# Shaping a minibinder against a split barrel domain

The binder covers a mixed surface on its target, a general stress protein with an FMN-binding split barrel domain, from Bacteroidota. Strands offer aromatic and other nonpolar side chains, a polar stretch offers charges and backbone hydrogen bonds, and a helix with its adjoining loop presents tryptophan, phenylalanine and proline.

Target sequence: MKKASLKTIAEKMKDLDFCMMTTTDGKQVVHSRPMSNNGKVEYDGDSWFFTFEDSNKVRQIEKDDKVSLVYQTDDMLFIECYGSASITTDKKILEDKWVDGLEQWFPEGIETPGICLIKVTSKRVTFWHKEEEGEYVSS

Starting sequence of the 66-residue helical binder: MTRDEILQALLAIFRRFKKAPGERPTEATARYRLEKQLDWTRENRPELTAEEIIRIGALRQLRMFR

Structure prediction before any mutation:
């Protein structure tokens, strides 16, 4: 596997929005659902997702923080991010990460009861793009 | 379909997901969130049919509750 820089990963991630997020409940069972990073995200090694704190995924992350994010495009780009997740309700962070269009999911904005953010900090990001491949490993 | 009929269809979708006793969100919490999303959608997306609203709401439940 060819080594890739974070800059290379960020360029591959540049216009991606939807992924499948896979979580475990610590009992050797995995669960997946679609997630959106809300577009136009400059990738810096962390991925951020709004959700509700009482969702299955948050409950599962609280038991075991290992997660996988899988992205796929119709341009033969595939990305797998392996990392660890943490949950925050810090209003300053919610404000910083809020983008227009989230009102369809959270009509009351960052004051929506139960709103939270999932932060996924990557440990390894692997991509395949046609014949090109690479892998970034964080410290 | 009326607002109430659409809401009941969205709640029926919620009820089809298996839950352990005491598992959140409760039906009351889910109803509150679905009502807010439905009211926003009807006001801001008046072009959508009832069927489209229900389909979008089902996808929202996967991403928001699961």
């Amino acid at each position: 596997m060819k080594k890739a820089s974070l800059k290379t990963i960020a360029e591959k991630m540049k216009d991606l929005d939807f992924c499948m997020m896979t979580t475990t409940d610590g009992k050797q069972v995995v669960h997946s659902r679609p997630m959106s990073n809300n577009g136009k995200v400059e990738y810096d090694g962390d991925s951020w997702f709004f959700t509700f704190e009482d969702s299955n995924k948050v409950r599962q992350i609280e038991k075991d923080d290992k997660v996988s994010l899988v992205y796929q495009t119709d341009d033969m780009l595939f990305i797998e991010c392996y990392g660890s997740a943490s949950i925050t309700t810090d209003k300053k962070i919610l404000e910083d990460k809020w983008v227009d269009g989230l009102e369809q999911w959270f009509p009351e904005g960052i004051e929506t009861p139960g709103i939270c953010l999932i932060k996924v900090t990557s440990k390894r990001v692997t991509f395949w793009h046609k014949e090109e491949e690479g892998e970034y490993v964080s410290s | 379909m009326t607002r109430d009929e659409i809401l009941q269809a969205l709640l029926a979708i919620f009820r089809r997901f298996k839950k352990a006793p005491g598992e959140r969100p409760t039906e009351a919490t889910a109803r509150y969130r679905l009502e807010k999303q439905l009211d926003w959608t009807r006001e801001n997306r008046p072009e959508l049919t009832a069927e489209e609203i229900i389909r979008i709401g089902a996808l929202r439940q996967l991403r928001m509750f699961r």

All structures here come from computer models, and every effect on binding is predicted from those models rather than measured. Each variant makes one or more swaps in the working design, the best binder so far, and is compared with it.

## The binder's first loop and C-terminus

Problem: Binder Glu23, in a loop, has no lasting contact with the target. What does isoleucine in place of Glu23 do?

Solution: Predicted binding is about the same, so Glu23 stays. Isoleucine only grazes target Asn56 and Arg59, probably burying too little surface to matter.

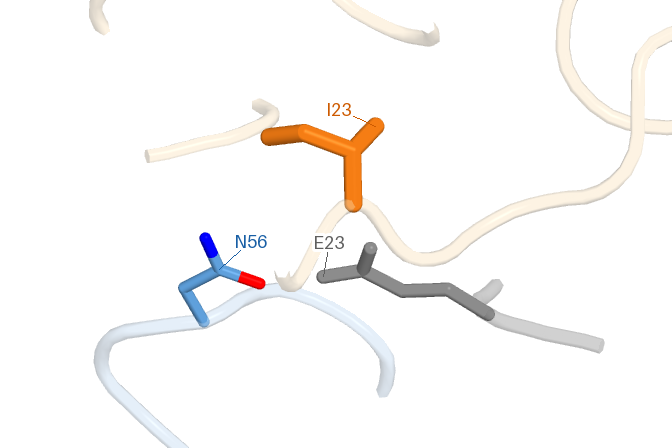
Isoleucine in place of Glu23 near target Asn56, with the old binder laid onto the new pose; old side chains are gray, new ones orange and target residues blue. These views use one predicted model apiece and draw its polar contacts as dashes; the description keeps to bonds found in a majority of the models.

Problem: The binder's terminal Arg66 hydrogen-bonds through its backbone to target Arg33 and Lys57. How does valine in place of Arg66 fare?

Solution: The swap is expected to help, and it enters the working design. The backbone bonds persist, and binder Arg63 gains a hydrogen bond to the backbone of target Phe50, although binder Met64 loses some packing. Removing a positive side chain beside positive target residues plausibly eases repulsion.

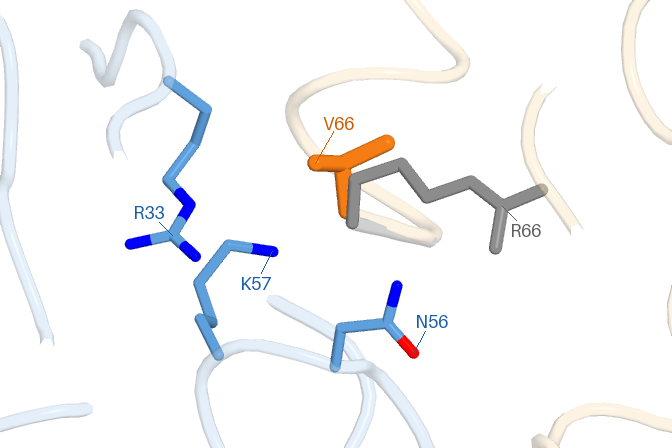
Valine in place of Arg66, with target Arg33, Asn56 and Lys57.

## Helix 2 and its neighbours

Problem: Binder Tyr32 hydrogen-bonds to target Glu108, while binder Arg33 lies against target Phe52 and forms a salt bridge with Asp54. What follows from arginine in place of Tyr32 and tyrosine in place of Arg33?

Solution: Predicted binding is weaker, and neither swap is kept. The new arginine finds no steady partner, and the tyrosine only brushes target Trp105, Phe106 and Thr112. The lost pairings with the target's acidic residues are a likely cause.

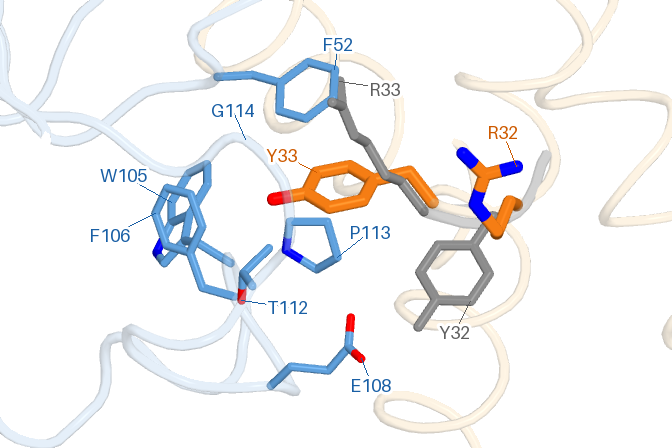
Arginine in place of Tyr32 and tyrosine in place of Arg33, with target Phe52, Trp105, Phe106 and Glu108.

Problem: Binder Lys36, on helix 2, rests against target Pro107. What about phenylalanine in place of Lys36?

Solution: This is expected to reduce affinity, so lysine stays. The ring reaches target Gln104 as well as Pro107, but binder Tyr32 loses target Glu108 and binder Arg24 leaves target Asp54. The rigid ring may gain its contact by shifting the rest of the interface.

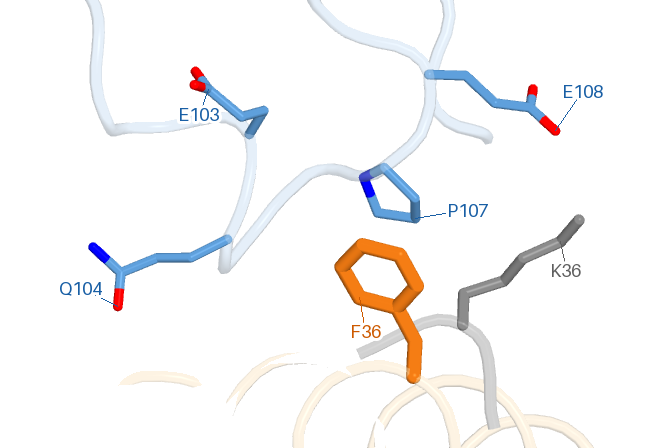
Phenylalanine in place of Lys36, with target Gln104, Pro107 and Glu108.

Problem: Binder Arg33 pairs with target Asp54, and binder Gln37 bonds to the backbone of target Trp105. On helix 3, binder Arg63 touches target Met35 and Trp105 and hydrogen-bonds to Asn38 and the Phe50 backbone. What happens with methionine in place of Arg33, tryptophan in place of Gln37 and tyrosine in place of Arg63?

Solution: Together they are expected to hurt, and are set aside. Tyrosine adds contact with target Phe18, Pro34 and Ser36, tryptophan bonds to the target's Gln104 backbone, and methionine retains target Phe52. Polar losses may outweigh this packing: the salt bridge goes, as do hydrogen bonds from binder Tyr32, Arg60 and the Arg63 side chain.

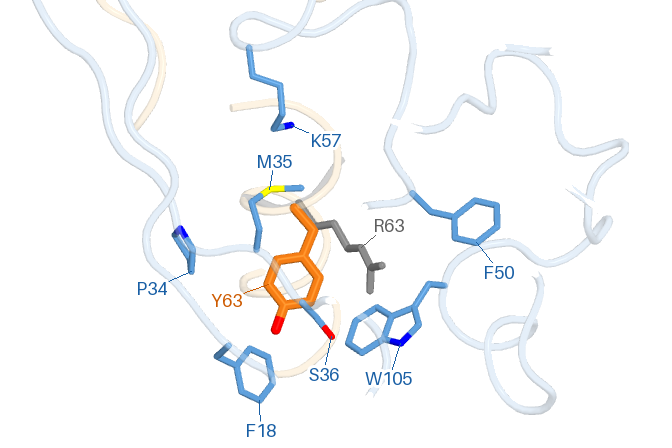
Tyrosine in place of Arg63, with target Phe18, Pro34, Met35, Ser36 and Trp105.

Problem: In the binder's loop, Glu23 skims target Asn56 and Arg59, and Pro25 meets target Asp54. Binder Trp40 covers target Glu103, Gln104 and Pro107. How does a variant fare with aspartate in place of Glu23, asparagine in place of Pro25 and histidine in place of Trp40?

Solution: Predicted binding is far weaker, and the working design stands. The variant cannot be placed reliably on the target, so no contacts explain the result. A smaller ring and a looser loop are both possible causes.

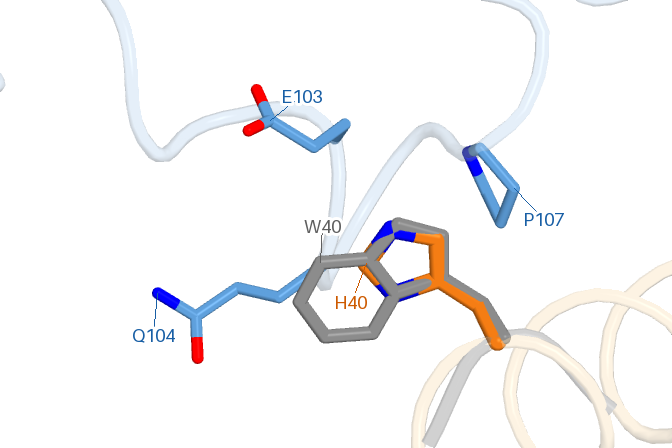
Histidine in place of Trp40, with target Glu103, Gln104 and Pro107.

## Helices 2 and 3 across the strands and aromatic patch

Problem: Binder Arg63 makes its hydrogen bonds beside target Met35 and Trp105, while binder Val66 holds target Arg33 and Lys57 by its backbone alone. What comes of methionine in place of Arg63 and glutamine in place of Val66?

Solution: The pair is expected to enhance affinity, and both are carried forward. Methionine settles against target Phe18, Pro34, Met35, Ser36 and Trp105, and glutamine adds a hydrogen bond to target Asn56. Binder Met64 regains target Trp105 and Phe106. A flexible nonpolar chain seems suited to this largely nonpolar patch, though either swap could supply the gain.

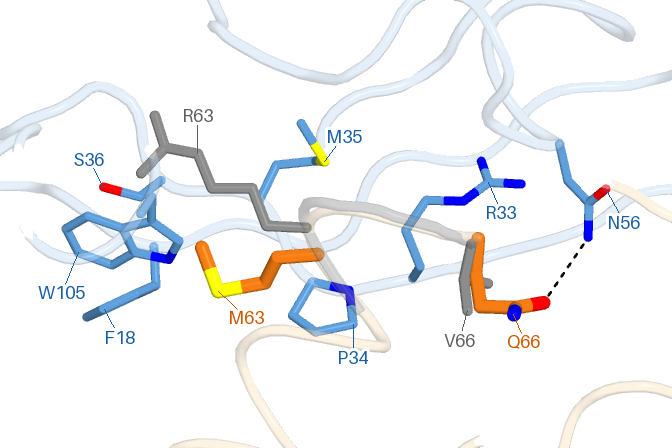
Methionine in place of Arg63 and glutamine in place of Val66, with target Phe18, Pro34, Asn56 and Trp105.

Problem: Binder Gln37 bonds to the backbone of target Trp105, binder Leu59 touches target Pro34, and binder Phe65 meets target Phe52 while pairing backbones with Asn56. What is the effect of valine in place of Gln37, valine in place of Leu59 and histidine in place of Phe65?

Solution: These swaps are expected to hurt greatly, and none is kept. With no dependable model of the complex, the cause is uncertain. Valine cannot make glutamine's side-chain hydrogen bond and is less comfortable in helices, which may contribute.

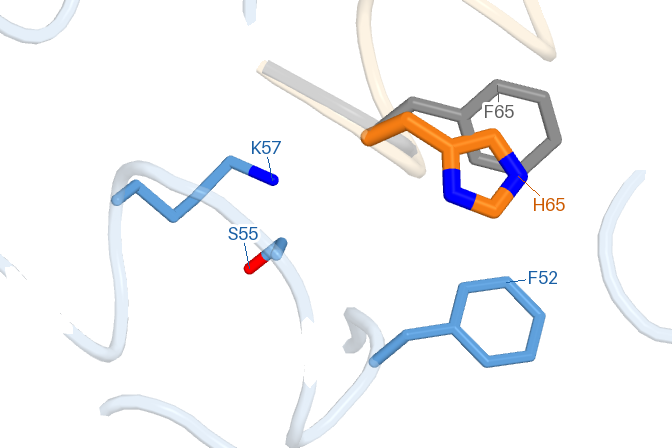
Histidine in place of Phe65, with target Phe52, Ser55 and Lys57.

Problem: Binder Tyr32 engages target Glu108, and binder Gln37 engages target Trp105 and Pro107. What should we expect from asparagine in place of Tyr32 and tyrosine in place of Gln37?

Solution: Much weaker binding is predicted, leaving the working design unchanged. No trustworthy bound arrangement emerges. Perhaps asparagine is too short to reach target Glu108 and tyrosine too bulky for glutamine's space.

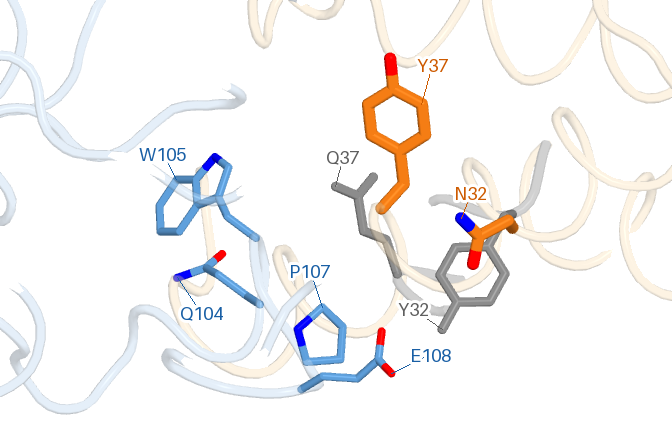
Asparagine in place of Tyr32 and tyrosine in place of Gln37, laid onto the earlier design's pose beside target Trp105, Pro107 and Glu108.

Problem: Binder Arg33 pairs with target Asp54, binder Trp40 covers target Glu103, Gln104 and Pro107, and binder Met64 nestles among target Phe52, Trp105 and Phe106. What about leucine in place of Arg33, asparagine in place of Trp40 and tyrosine in place of Met64?

Solution: The combination is expected to reduce affinity sharply and is dropped. Its placement is too uncertain to reveal contacts. Removing a salt bridge, losing a broad ring or crowding the aromatic patch could each be responsible.

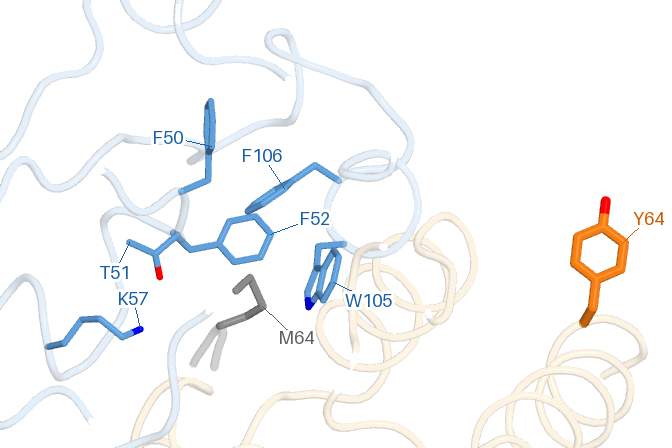
Tyrosine in place of Met64, laid onto the earlier design's pose among target Phe52, Trp105 and Phe106.

Problem: Binder Lys36 and Gln37 both touch target Pro107, the latter also bonding to the backbone of target Trp105. Binder Gln66 bonds to target Arg33, Asn56 and Lys57. How do leucine in place of Lys36, serine in place of Gln37 and glutamate in place of Gln66 fare?

Solution: Predicted binding is weaker, so all three revert. Leucine keeps target Pro107, whereas serine loses it and bonds to the target's Gln104 backbone. Glutamate preserves the terminal bonds and leans on target Arg33. Serine's short reach may matter, but these modest changes give no clear explanation.

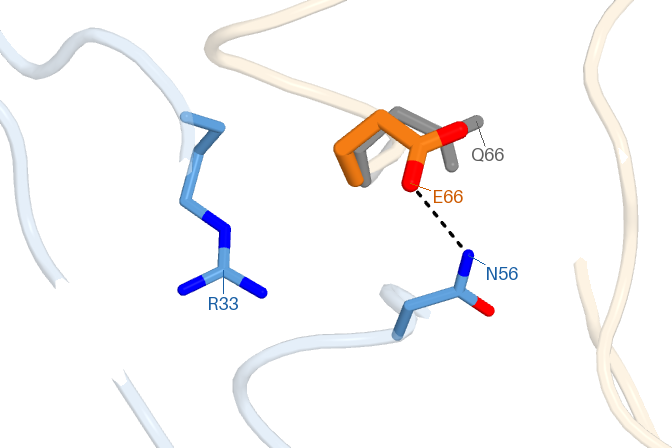
Glutamate in place of Gln66, with target Arg33 and Asn56.

Problem: Binder Leu59 and Leu62 rest on target Pro34, while binder Arg60 bonds to target Gln104 and lies along Trp105. What happens with valine in place of Leu59, glutamate in place of Arg60 and glutamate in place of Leu62?

Solution: Little change in affinity is expected, and the working design stands. Valine nearly loses target Pro34, but binder Glu62 maintains contact with it, and binder Glu60 hydrogen-bonds to target Trp105. These positions may be tolerant, or gains and losses may cancel.

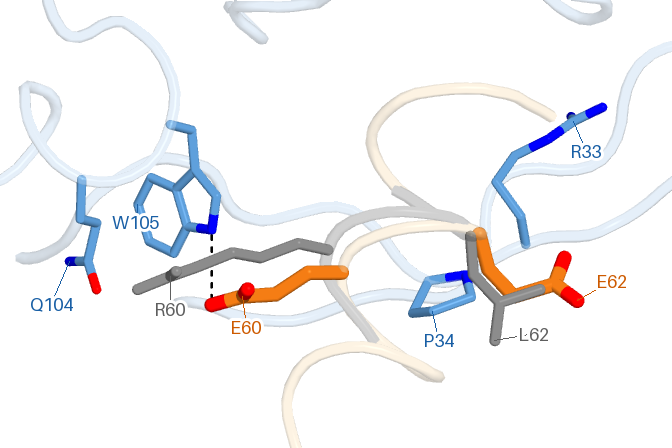
Glutamate in place of both Arg60 and Leu62, with target Arg33, Pro34, Gln104 and Trp105.

## Around target Phe52 and Asn56

Problem: Binder Arg24 touches target Asp54 from the loop, and binder Phe65 meets target Phe52 and the Asn56 backbone. What do glutamate in place of Arg24 and tyrosine in place of Phe65 do?

Solution: Predicted binding holds about level, and neither is adopted. Glutamate's backbone bonds to target Arg59, while tyrosine repeats phenylalanine's contacts. The shared ring probably does the same job in both.

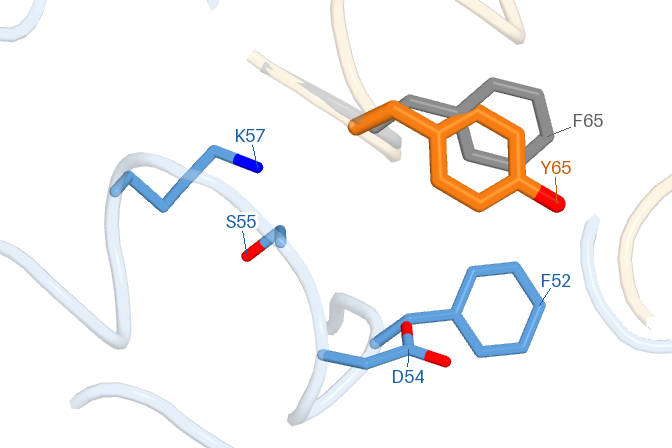
Tyrosine in place of Phe65, with target Phe52, Asp54, Ser55 and Lys57.

Problem: Binder Pro21, in helix 1, has no regular target partner. Binder Arg60 contacts target Gln104 and Trp105, and binder Gln66 bonds to target Arg33, Asn56 and Lys57. What follows from histidine in place of Pro21, phenylalanine in place of Arg60 and asparagine in place of Gln66?

Solution: Predicted binding is far stronger, and all three join the working design. Phenylalanine lies against target Phe52 and Trp105, asparagine pairs backbones with target Asn56 and Lys57, and histidine just reaches Asn56. Binder Ile56 now meets target Trp105, and binder Gln37 moves its bond to the target's Gln104 backbone. Fuller burial of the aromatic patch is a plausible reason, though no swap is isolated.

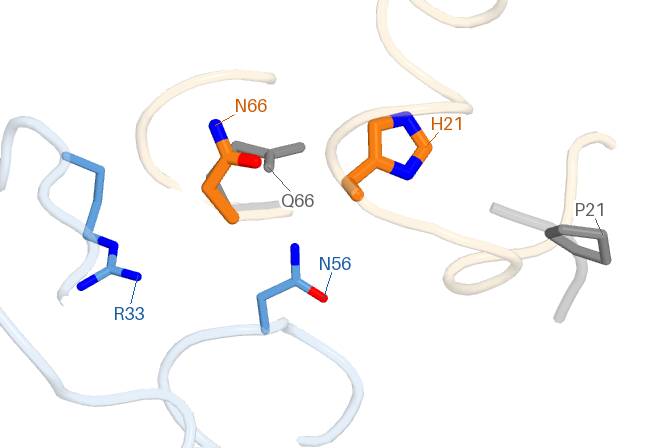
Asparagine in place of Gln66 and histidine in place of Pro21, with target Arg33 and Asn56.

Problem: Binder Arg33 contacts target Phe52 and Asp54, binder Lys36 now touches target Glu108, and binder Met64 sits among target Thr51, Phe52, Trp105 and Phe106. What about leucine in place of Arg33, methionine in place of Lys36 and aspartate in place of Met64?

Solution: The set is expected to hurt badly and is discarded. Methionine spreads over the target's loop around Pro107, but leucine forfeits the salt bridge and binder Tyr32 loses target Glu108. Aspartate keeps target Phe52 while losing Trp105 and Phe106. Placing a charge among these rings is probably costly, because it must shed water.

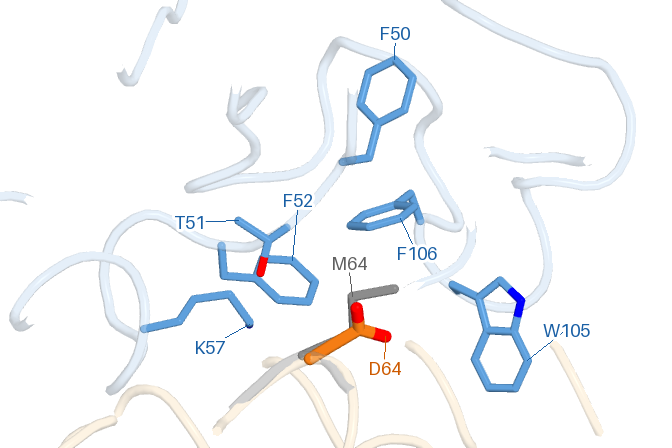
Aspartate in place of Met64, with target Thr51, Phe52, Trp105 and Phe106.

Problem: Binder Glu23 lacks a steady contact here, while binder Asn66 touches target Arg33 and pairs backbones with Asn56 and Lys57. How do phenylalanine in place of Glu23 and glutamine in place of Asn66 fare?

Solution: They are expected to enhance affinity, and both are retained. Glutamine hydrogen-bonds to target Asn56 and, through its backbone, to target Arg33 and Lys57. Phenylalanine merely skims target Asn56, and binder Pro25 regains target Asp54. Glutamine's longer reach or a reseated loop could explain the gain.

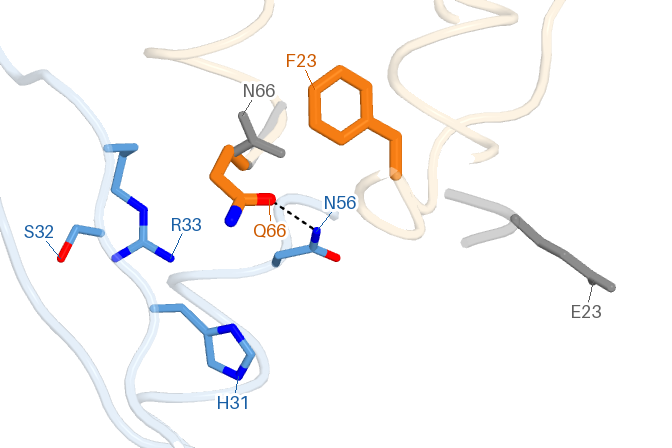
Glutamine in place of Asn66 and phenylalanine in place of Glu23, with target His31, Ser32, Arg33 and Asn56.

## The flanks at target Glu108 and Pro34

Problem: Binder Tyr32 touches and bonds to target Glu108, and binder Leu59 lies on target Phe18 and Pro34. What results from histidine in place of Tyr32 and phenylalanine in place of Leu59?

Solution: Expected affinity is essentially unchanged, so neither is taken up. Histidine preserves the hydrogen bond, and phenylalanine covers the same target residues as leucine. Each seems to supply the chemistry of the residue it replaces.

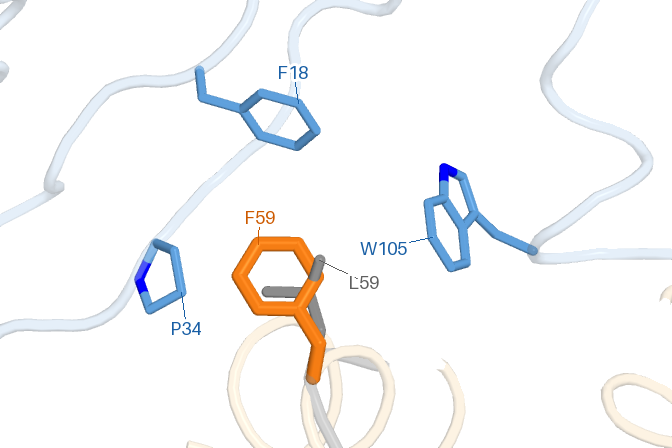
Phenylalanine in place of Leu59, with target Phe18, Pro34 and Trp105.

## The whole interface

The best design overall differs from the start by His21, Phe23, Phe60, Met63 and Gln66. Its interface is modelled with confidence, and its predicted binding is far stronger than the starting design's.

Final sequence: MTRDEILQALLAIFRRFKKAHGFRPTEATARYRLEKQLDWTRENRPELTAEEIIRIGALFQLMMFQ

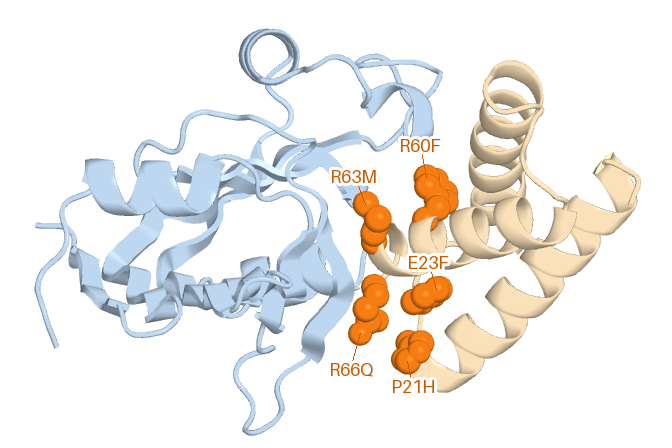
The whole final complex, with the target pale blue, the binder pale orange and side chains that differ from the start as orange spheres.

The predictions favor a nonpolar face on binder helix 3. The binder's Phe60 and Met64 cover target Phe52 and Trp105, its Met63 and a large nonpolar residue at 59 cover target Phe18 and Pro34, and phenylalanine or tyrosine serves at 65. Binder position 66 holds on largely through its backbone, and a neutral side chain such as glutamine is favored over arginine.

On binder helix 2, they favor a hydrogen-bonding ring at 32 for target Glu108, arginine at 33 for target Asp54, lysine at 36, glutamine at 37 for the target's backbone, and tryptophan at 40 over target Pro107. Most of these preferences are inferred from grouped swaps, so each is tentative. The predictions argue against phenylalanine at binder position 36, a charge or a bulky ring at 64, and trading away helix 2's polar pairings for extra packing.